# Side-chain swaps in a minibinder against a Methanobrevibacter DUF4258 protein

The target was a DUF4258 domain-containing protein from Methanobrevibacter, possibly a single domain of it.

Target sequence: MTIRLDENNIIDFLHGCNKNQLRQTKHSNKRRKFRQILFDDICRLIIEESPINIEQEGSKKFDLTYDYNEEYNIYIVLAIKDKFINIVTQYIINK

Starting binder: MSIEEELDEIFDRLFERYIERMREQGGKAREEFFRRLVNAVAYFDLYEYFEEDSFFDRFRNLLRELAGEEADPDIRRFRRLVERKRQQ

All structures and binding effects described here were computed, and none was measured.

## Mutant 1: E48D

Binder E48, in helix 2, only grazed target H27 and was shortened to aspartate. The calculation disfavored the swap. No reliable pose emerged, and so marginal a contact did not explain the loss. The starting binder remained the best design so far.

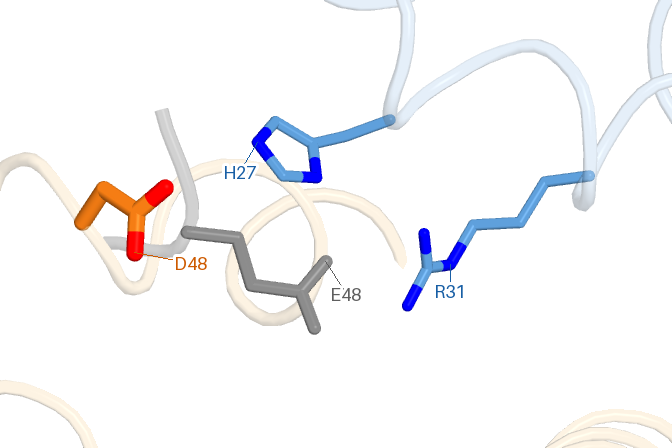
E48D overlaid on the earlier pose near target H27 and R31, with the old side chain in gray, the new one in orange and target residues in blue. Only one of the repeated predictions is pictured each time, with dashes for its possible hydrogen bonds; the discussion ignores those that don't recur across predictions.

## Mutant 2: F34Y

Binder F34, in helix 2, rested against target Y91 and was given a hydroxyl. Predicted binding was essentially unchanged, and the swap was not kept. Y34 still met Y91, but the pose shifted: binder I19 reached the target's own F34, while binder F15 left Y91 and V38 left target Y75. Either aromatic ring apparently served here.

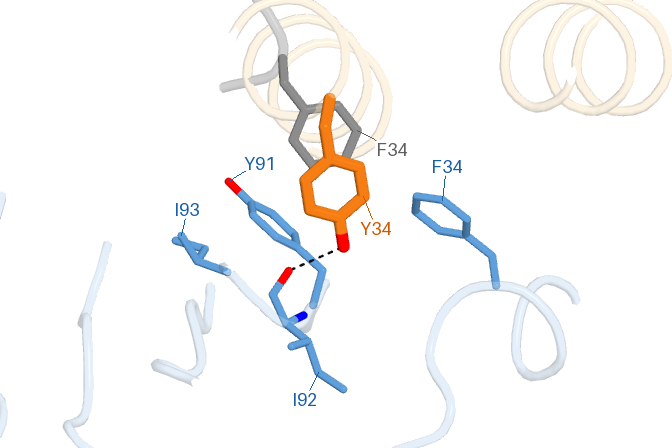
F34Y on the binder, with target F34, Y91, I92 and I93.

## Mutant 3: F11I and Y43T

Binder F11, in helix 1, brushed target R31, while Y43, in helix 2, hydrogen-bonded to target E57 and lay against K61. Replacing both with smaller, branched residues was predicted to impair binding. The complex could not be placed with confidence. Threonine probably lacked the reach of tyrosine, although the two swaps could not be judged separately.

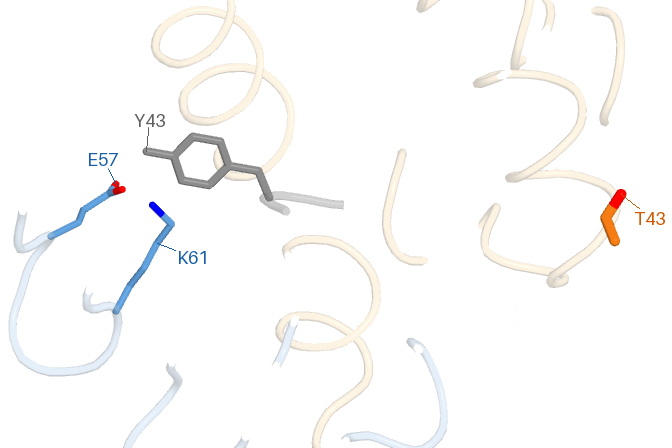
Y43T overlaid on the earlier pose, with target E57 and K61.

## Mutant 4: I19H

In binder helix 1, I19 made only slight contact with target I92. Histidine in its place was expected to enhance affinity, and this became the best design so far.

H19 packed against target Y91 and hydrogen-bonded to the backbone of I92. Binder R23 gained hydrogen bonds to target Y72 and N94, and binder R35 to Y75, though V38 lost target Y75 and L46 lost V88. Histidine likely suited this strand because its ring can both pack and bond to an exposed backbone group.

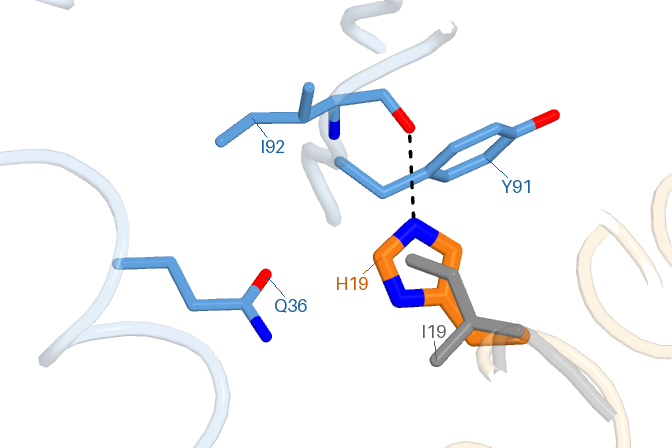
I19H, with the old binder overlaid on the new pose, beside target Q36, Y91 and I92.

## Mutant 5: R23M

Binder R23, in helix 1, hydrogen-bonded to target Y72 and N94, with a further backbone bond to N94. The calculation favored methionine, which was carried forward alongside H19.

M23 preserved the backbone bond and nestled against target Y72, I92, I93 and N94. A flexible nonpolar chain probably matched this largely hydrophobic patch better than a charged group, which is costly to take out of water.

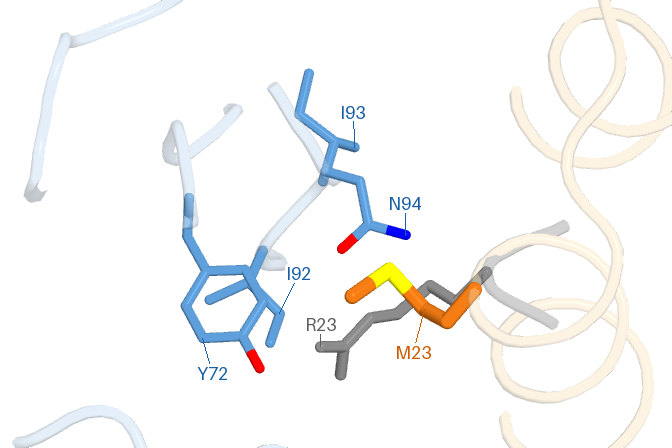
R23M, with target Y72, I92, I93 and N94.

## Mutant 6: D12V and H19F

Both swaps lay in binder helix 1, where D12 skimmed target K30 and R31, and H19 engaged Y91 and the I92 backbone. The pair was expected to reduce affinity sharply and was dropped. No dependable pose was found. Phenylalanine could not supply the histidine's hydrogen bond, and valine removed a negative charge near basic residues; either might have mattered.

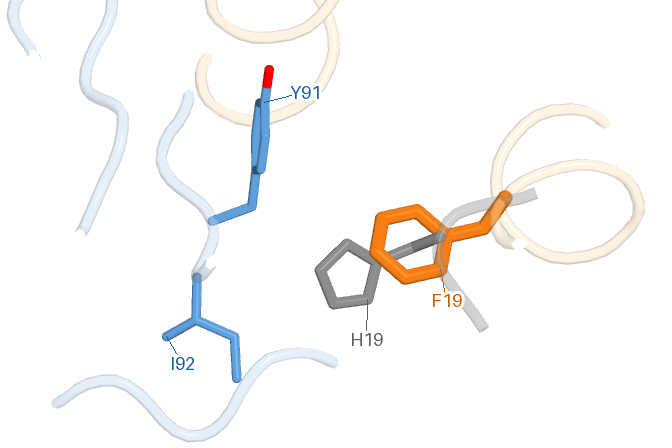
H19F overlaid on the earlier pose, with target Y91 and I92.

## Mutant 7: Y43D

Binder Y43 leaned on target E57 and K61 and hydrogen-bonded to E57. Changing it alone to aspartate was strongly disfavored by the calculation. The binding arrangement became uncertain. A likely reason was that aspartate gave up the ring's packing and brought a negative charge toward acidic E57.

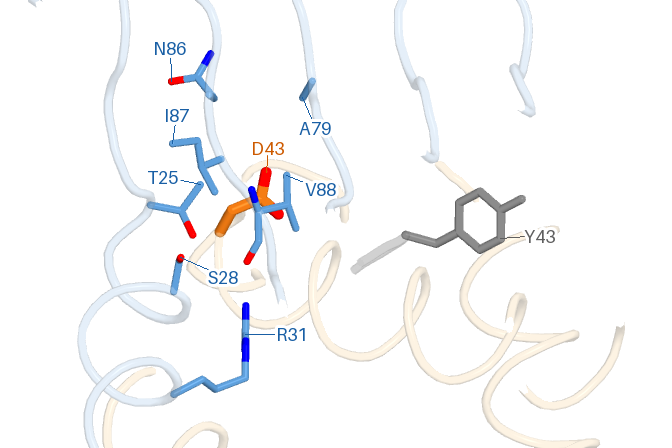
Y43D overlaid on the earlier pose, with target residues including T25, R31, A79 and V88.

## Mutant 8: L46I

Binder L46, in helix 2, sat against target K61 and A79. Its isomer isoleucine was predicted to impair binding severely and was not adopted. There was no trustworthy pose to inspect. Isoleucine branches closer to the backbone, which may have fitted poorly in this particular sequence, but the contacts did not account for so large an effect.

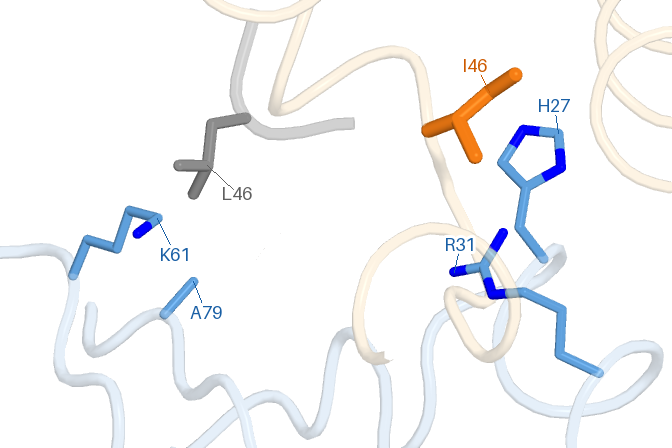
L46I overlaid on the earlier pose, with target H27, R31, K61 and A79.

## Mutant 9: F11Y

Binder F11, still in only faint contact with target R31, was changed to tyrosine. This was predicted to improve binding, and Y11 joined H19 and M23 in the best design so far.

The new ring packed against target H27 and R31. Binder D12 gained a salt bridge to target K30 and N39 a hydrogen bond to Y75, while F15 lost target Y91 and D45 lost H27. A more polar aromatic plausibly sat better against this basic helix, although the hydroxyl showed no hydrogen bond of its own.

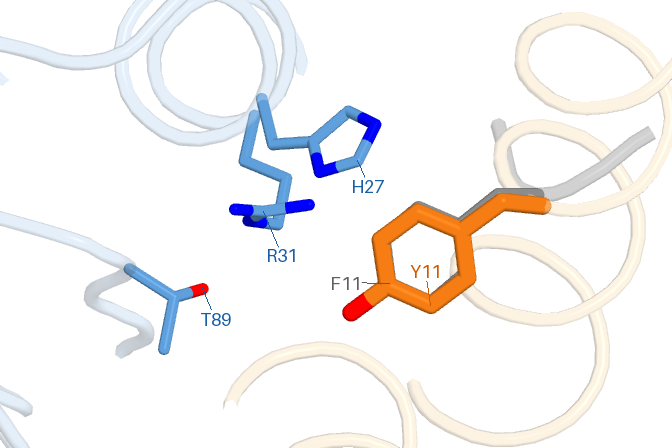
F11Y, with target H27, R31 and T89.

## Mutant 10: N39L

Binder N39, in helix 2, hydrogen-bonded to target K61 and Y75. A large reduction in affinity was expected with leucine, so asparagine stayed.

L39 hardly reached K61. Binder R35 also lost its salt bridge to target E55 and its packing on Y75, although F15 regained Y91. Leucine is close to asparagine in size but has no polar side-chain atoms, so the amide's bonds were probably what this site needed.

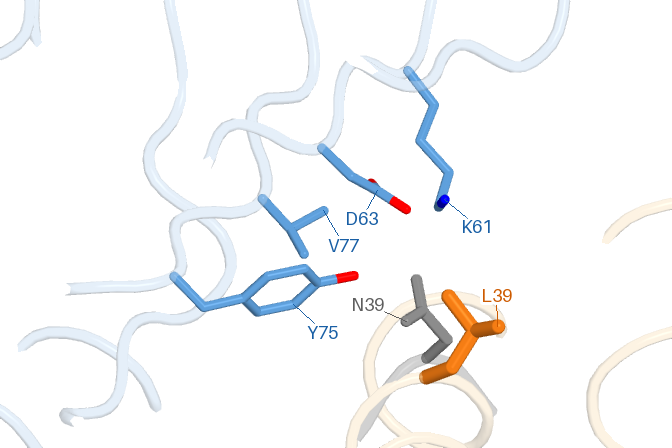
N39L, with target K61, D63, Y75 and V77.

## Mutant 11: D12Q and F34E

Binder D12 formed a salt bridge with target K30, and binder F34 packed against target Y91. The calculation heavily disfavored swapping the two together. It offered no confident placement of the binder. One swap neutralized a paired charge and the other replaced a packing ring with an acid, so the blame could not be divided.

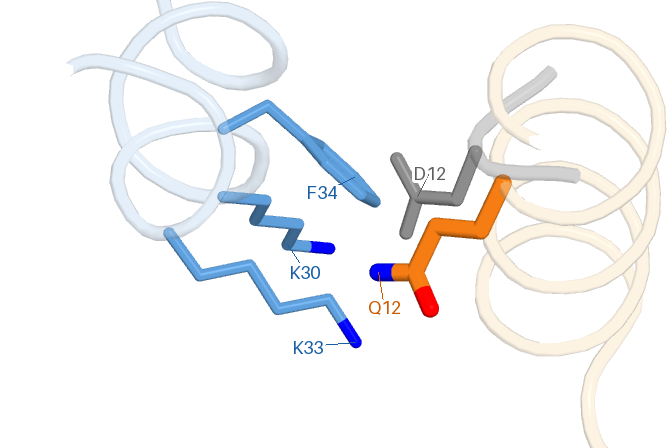
D12Q on the binder, with target K30, K33 and F34.

## Mutant 12: M23R

Binder M23, which lay against target Y72, I92, I93 and N94, was returned to arginine, now with Y11 present. The reversal was predicted to impair binding, and methionine was retained.

R23 hydrogen-bonded to Y72 and N94 and still touched I92 and N94, but its packing on Y72 and I93 was gone. Binder D45 regained target H27. As in mutant 5, nonpolar coverage seemed worth more here than added hydrogen bonds.

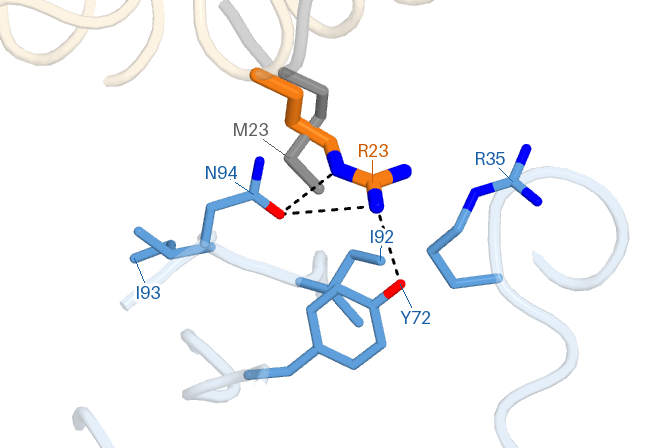
M23R, with target R35, Y72, I92, I93 and N94.

## Mutant 13: L46E

Binder L46, still packed against target K61 and A79, became glutamate. Affinity was expected to fall steeply. The modelled pose was unreliable. Despite the nearby lysine, the site probably called for a hydrophobic group that could cover A79 and the carbon stem of K61.

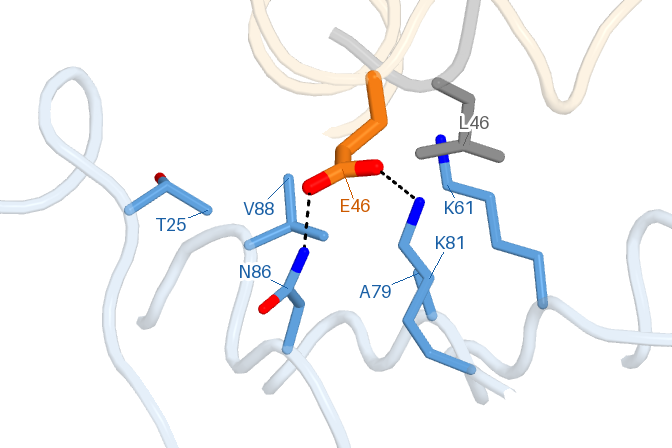
L46E, with target residues including K61, A79, K81 and V88.

## Mutant 14: Y43E

Glutamate replaced binder Y43, the residue that bonded to target E57 and packed on E57 and K61. The swap was predicted to impair binding greatly. Again no clear pose resulted. Being longer than aspartate did not rescue the acid, which suggested that the charge or the missing ring was the problem.

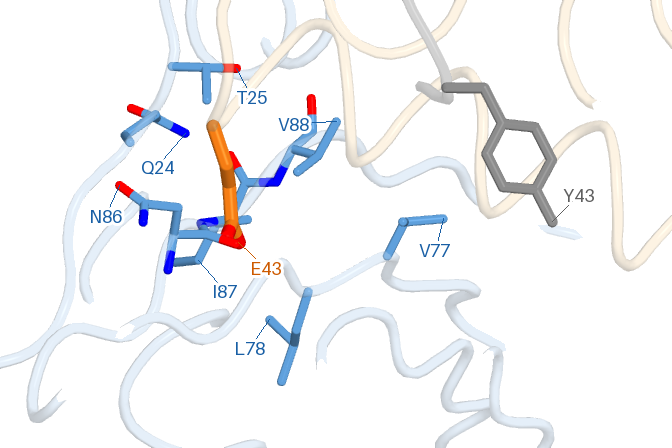
Y43E overlaid on the earlier pose, with target residues including T25, V77, N86 and V88.

## Mutant 15: D12E

Binder D12, salt-bridged to target K30, was lengthened to glutamate. The calculation neither favored nor disfavored the swap, and aspartate was kept. E12 rested against K30 without the salt bridge, and binder D45 picked up target H27. The exact geometry of that charge pair therefore seemed to matter little.

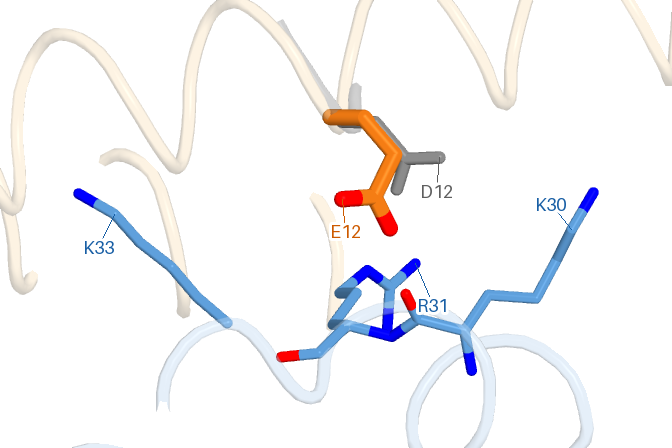
D12E, with target K30, R31 and K33.

## Mutant 16: L46I and Y49M

In binder helix 2, L46 contacted target K61 and A79, while Y49 packed on K81 and N86 and hydrogen-bonded to N86. Together the swaps were expected to enhance affinity, and both entered the best design so far.

I46 kept K61 and A79 and added target V88. M49 lay against target T25 and N86, giving up K81 and the hydrogen bond, and binder F50 gained target I80. Flexible methionine may have let isoleucine settle onto the strands. However, Y49M was never tested alone, and Y11 had arrived since mutant 8, so the different fate of L46I could not be credited to one swap.

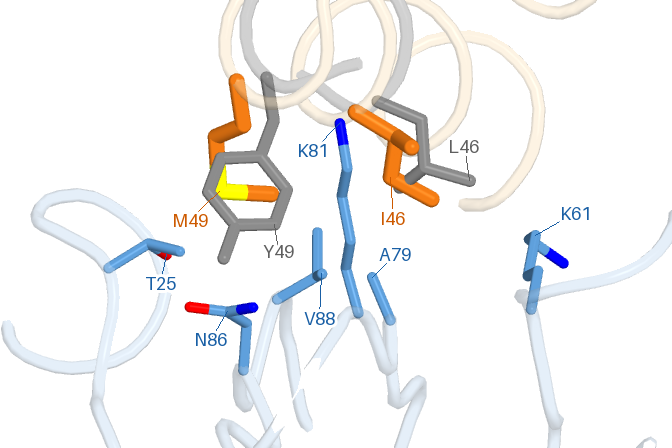
L46I and Y49M, with target T25, K61, A79, K81, N86 and V88.

## Mutant 17: Y43D

With I46 and M49 in place, binder Y43 held the same contacts to target E57 and K61, and aspartate was tried again. The calculation strongly disfavored it. No convincing pose formed, so the nearby changes had apparently not made the tyrosine dispensable.

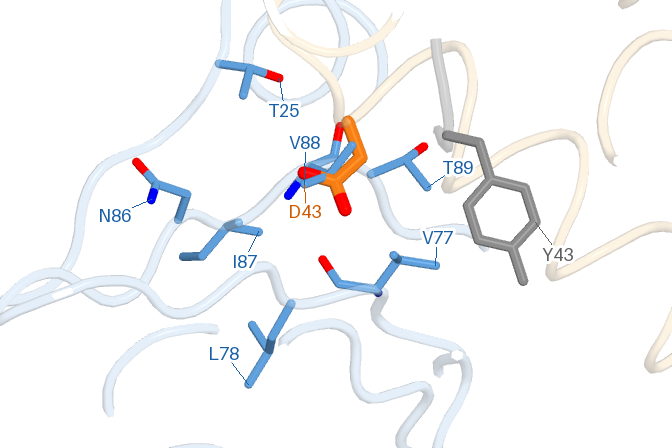
Y43D overlaid on the earlier pose, with target residues including V77, N86, V88 and T89.

## Mutant 18: R30L and Y43D

Binder R30, in helix 2, had no consistent contact with the target, whereas Y43 engaged target E57 and K61. The double swap was expected to reduce affinity drastically. The pose was again unresolved. Y43D alone had behaved similarly, so little was learned about R30L beyond its failure to compensate.

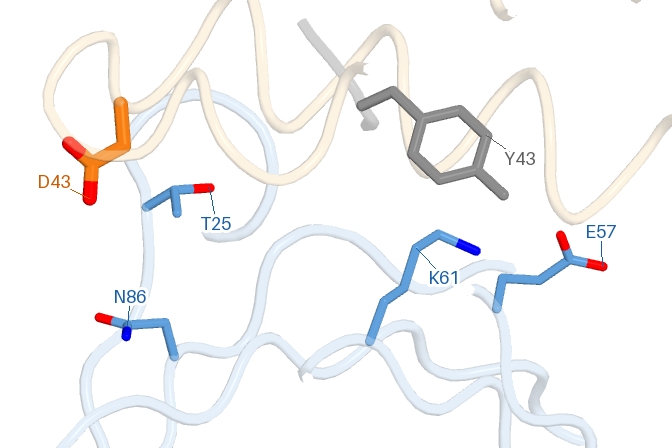
Y43D overlaid on the earlier pose, with target T25, E57, K61 and N86.

## Mutant 19: F50L

Binder F50, in helix 2, spread across target K60, A79, I80 and K81. A major impairment of binding was predicted for leucine, and the swap was discarded. The binder could not be confidently positioned. Leucine, though hydrophobic, was probably too small to cover the surface spanned by the flat ring.

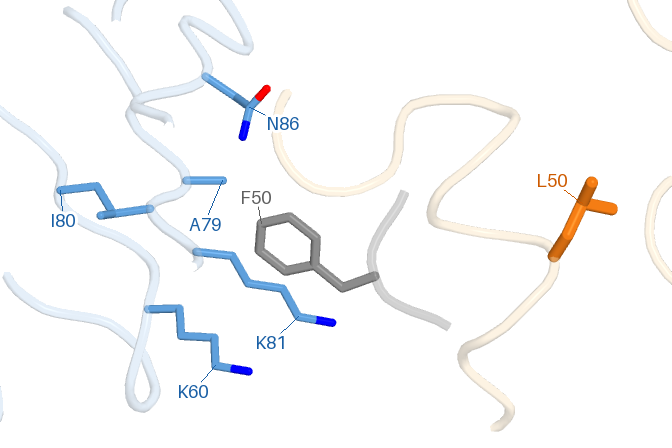
F50L overlaid on the earlier pose, with target K60, A79, I80, K81 and N86.

## The resulting design

Mutant 16 was the best overall, carrying F11Y, I19H, R23M, L46I and Y49M. Its modelled interface was confident, and the calculation strongly favored it over the starting binder.

Final sequence: MSIEEELDEIYDRLFERYHERMMEQGGKAREEFFRRLVNAVAYFDIYEMFEEDSFFDRFRNLLRELAGEEADPDIRRFRRLVERKRQQ

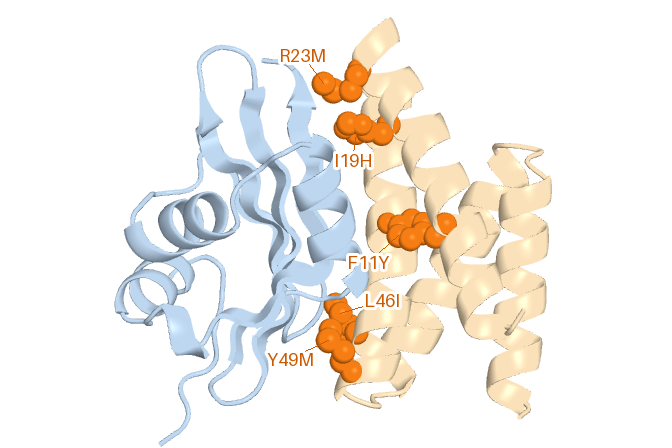
The whole final complex, with the target in pale blue, the binder in pale orange and side chains that differ from the start as orange spheres.

## What the predictions favored for this target

Binder helix 1 met the target's basic helix and the strand around Y91. The predictions favored tyrosine at binder position 11 against target H27, a ring able to hydrogen-bond at 19 beside Y91 and the I92 backbone, and nonpolar methionine at 23 over Y72, I92 and I93. Either acid served at 12 near target K30. Binder D8 also paired with target K26, but was never varied.

Binder helix 2 lay across the target's strands. The predictions favored an aromatic at 34 against target Y91, a hydrogen-bonding amide at 39 for K61 and Y75, tyrosine at 43 against E57 and K61, and a broad ring at 50 over K60 and A79 to K81. Position 46 preferred a hydrophobic residue, with isoleucine favored only in a design that also had M49 and Y11.

The swaps to avoid, by these calculations, were acids at binder positions 43 and 46, leucine at 39 or 50, arginine at 23 and aspartate at 48. Although the target surface was rich in lysine, the predictions favored packing against those side chains over offering them more negative charge.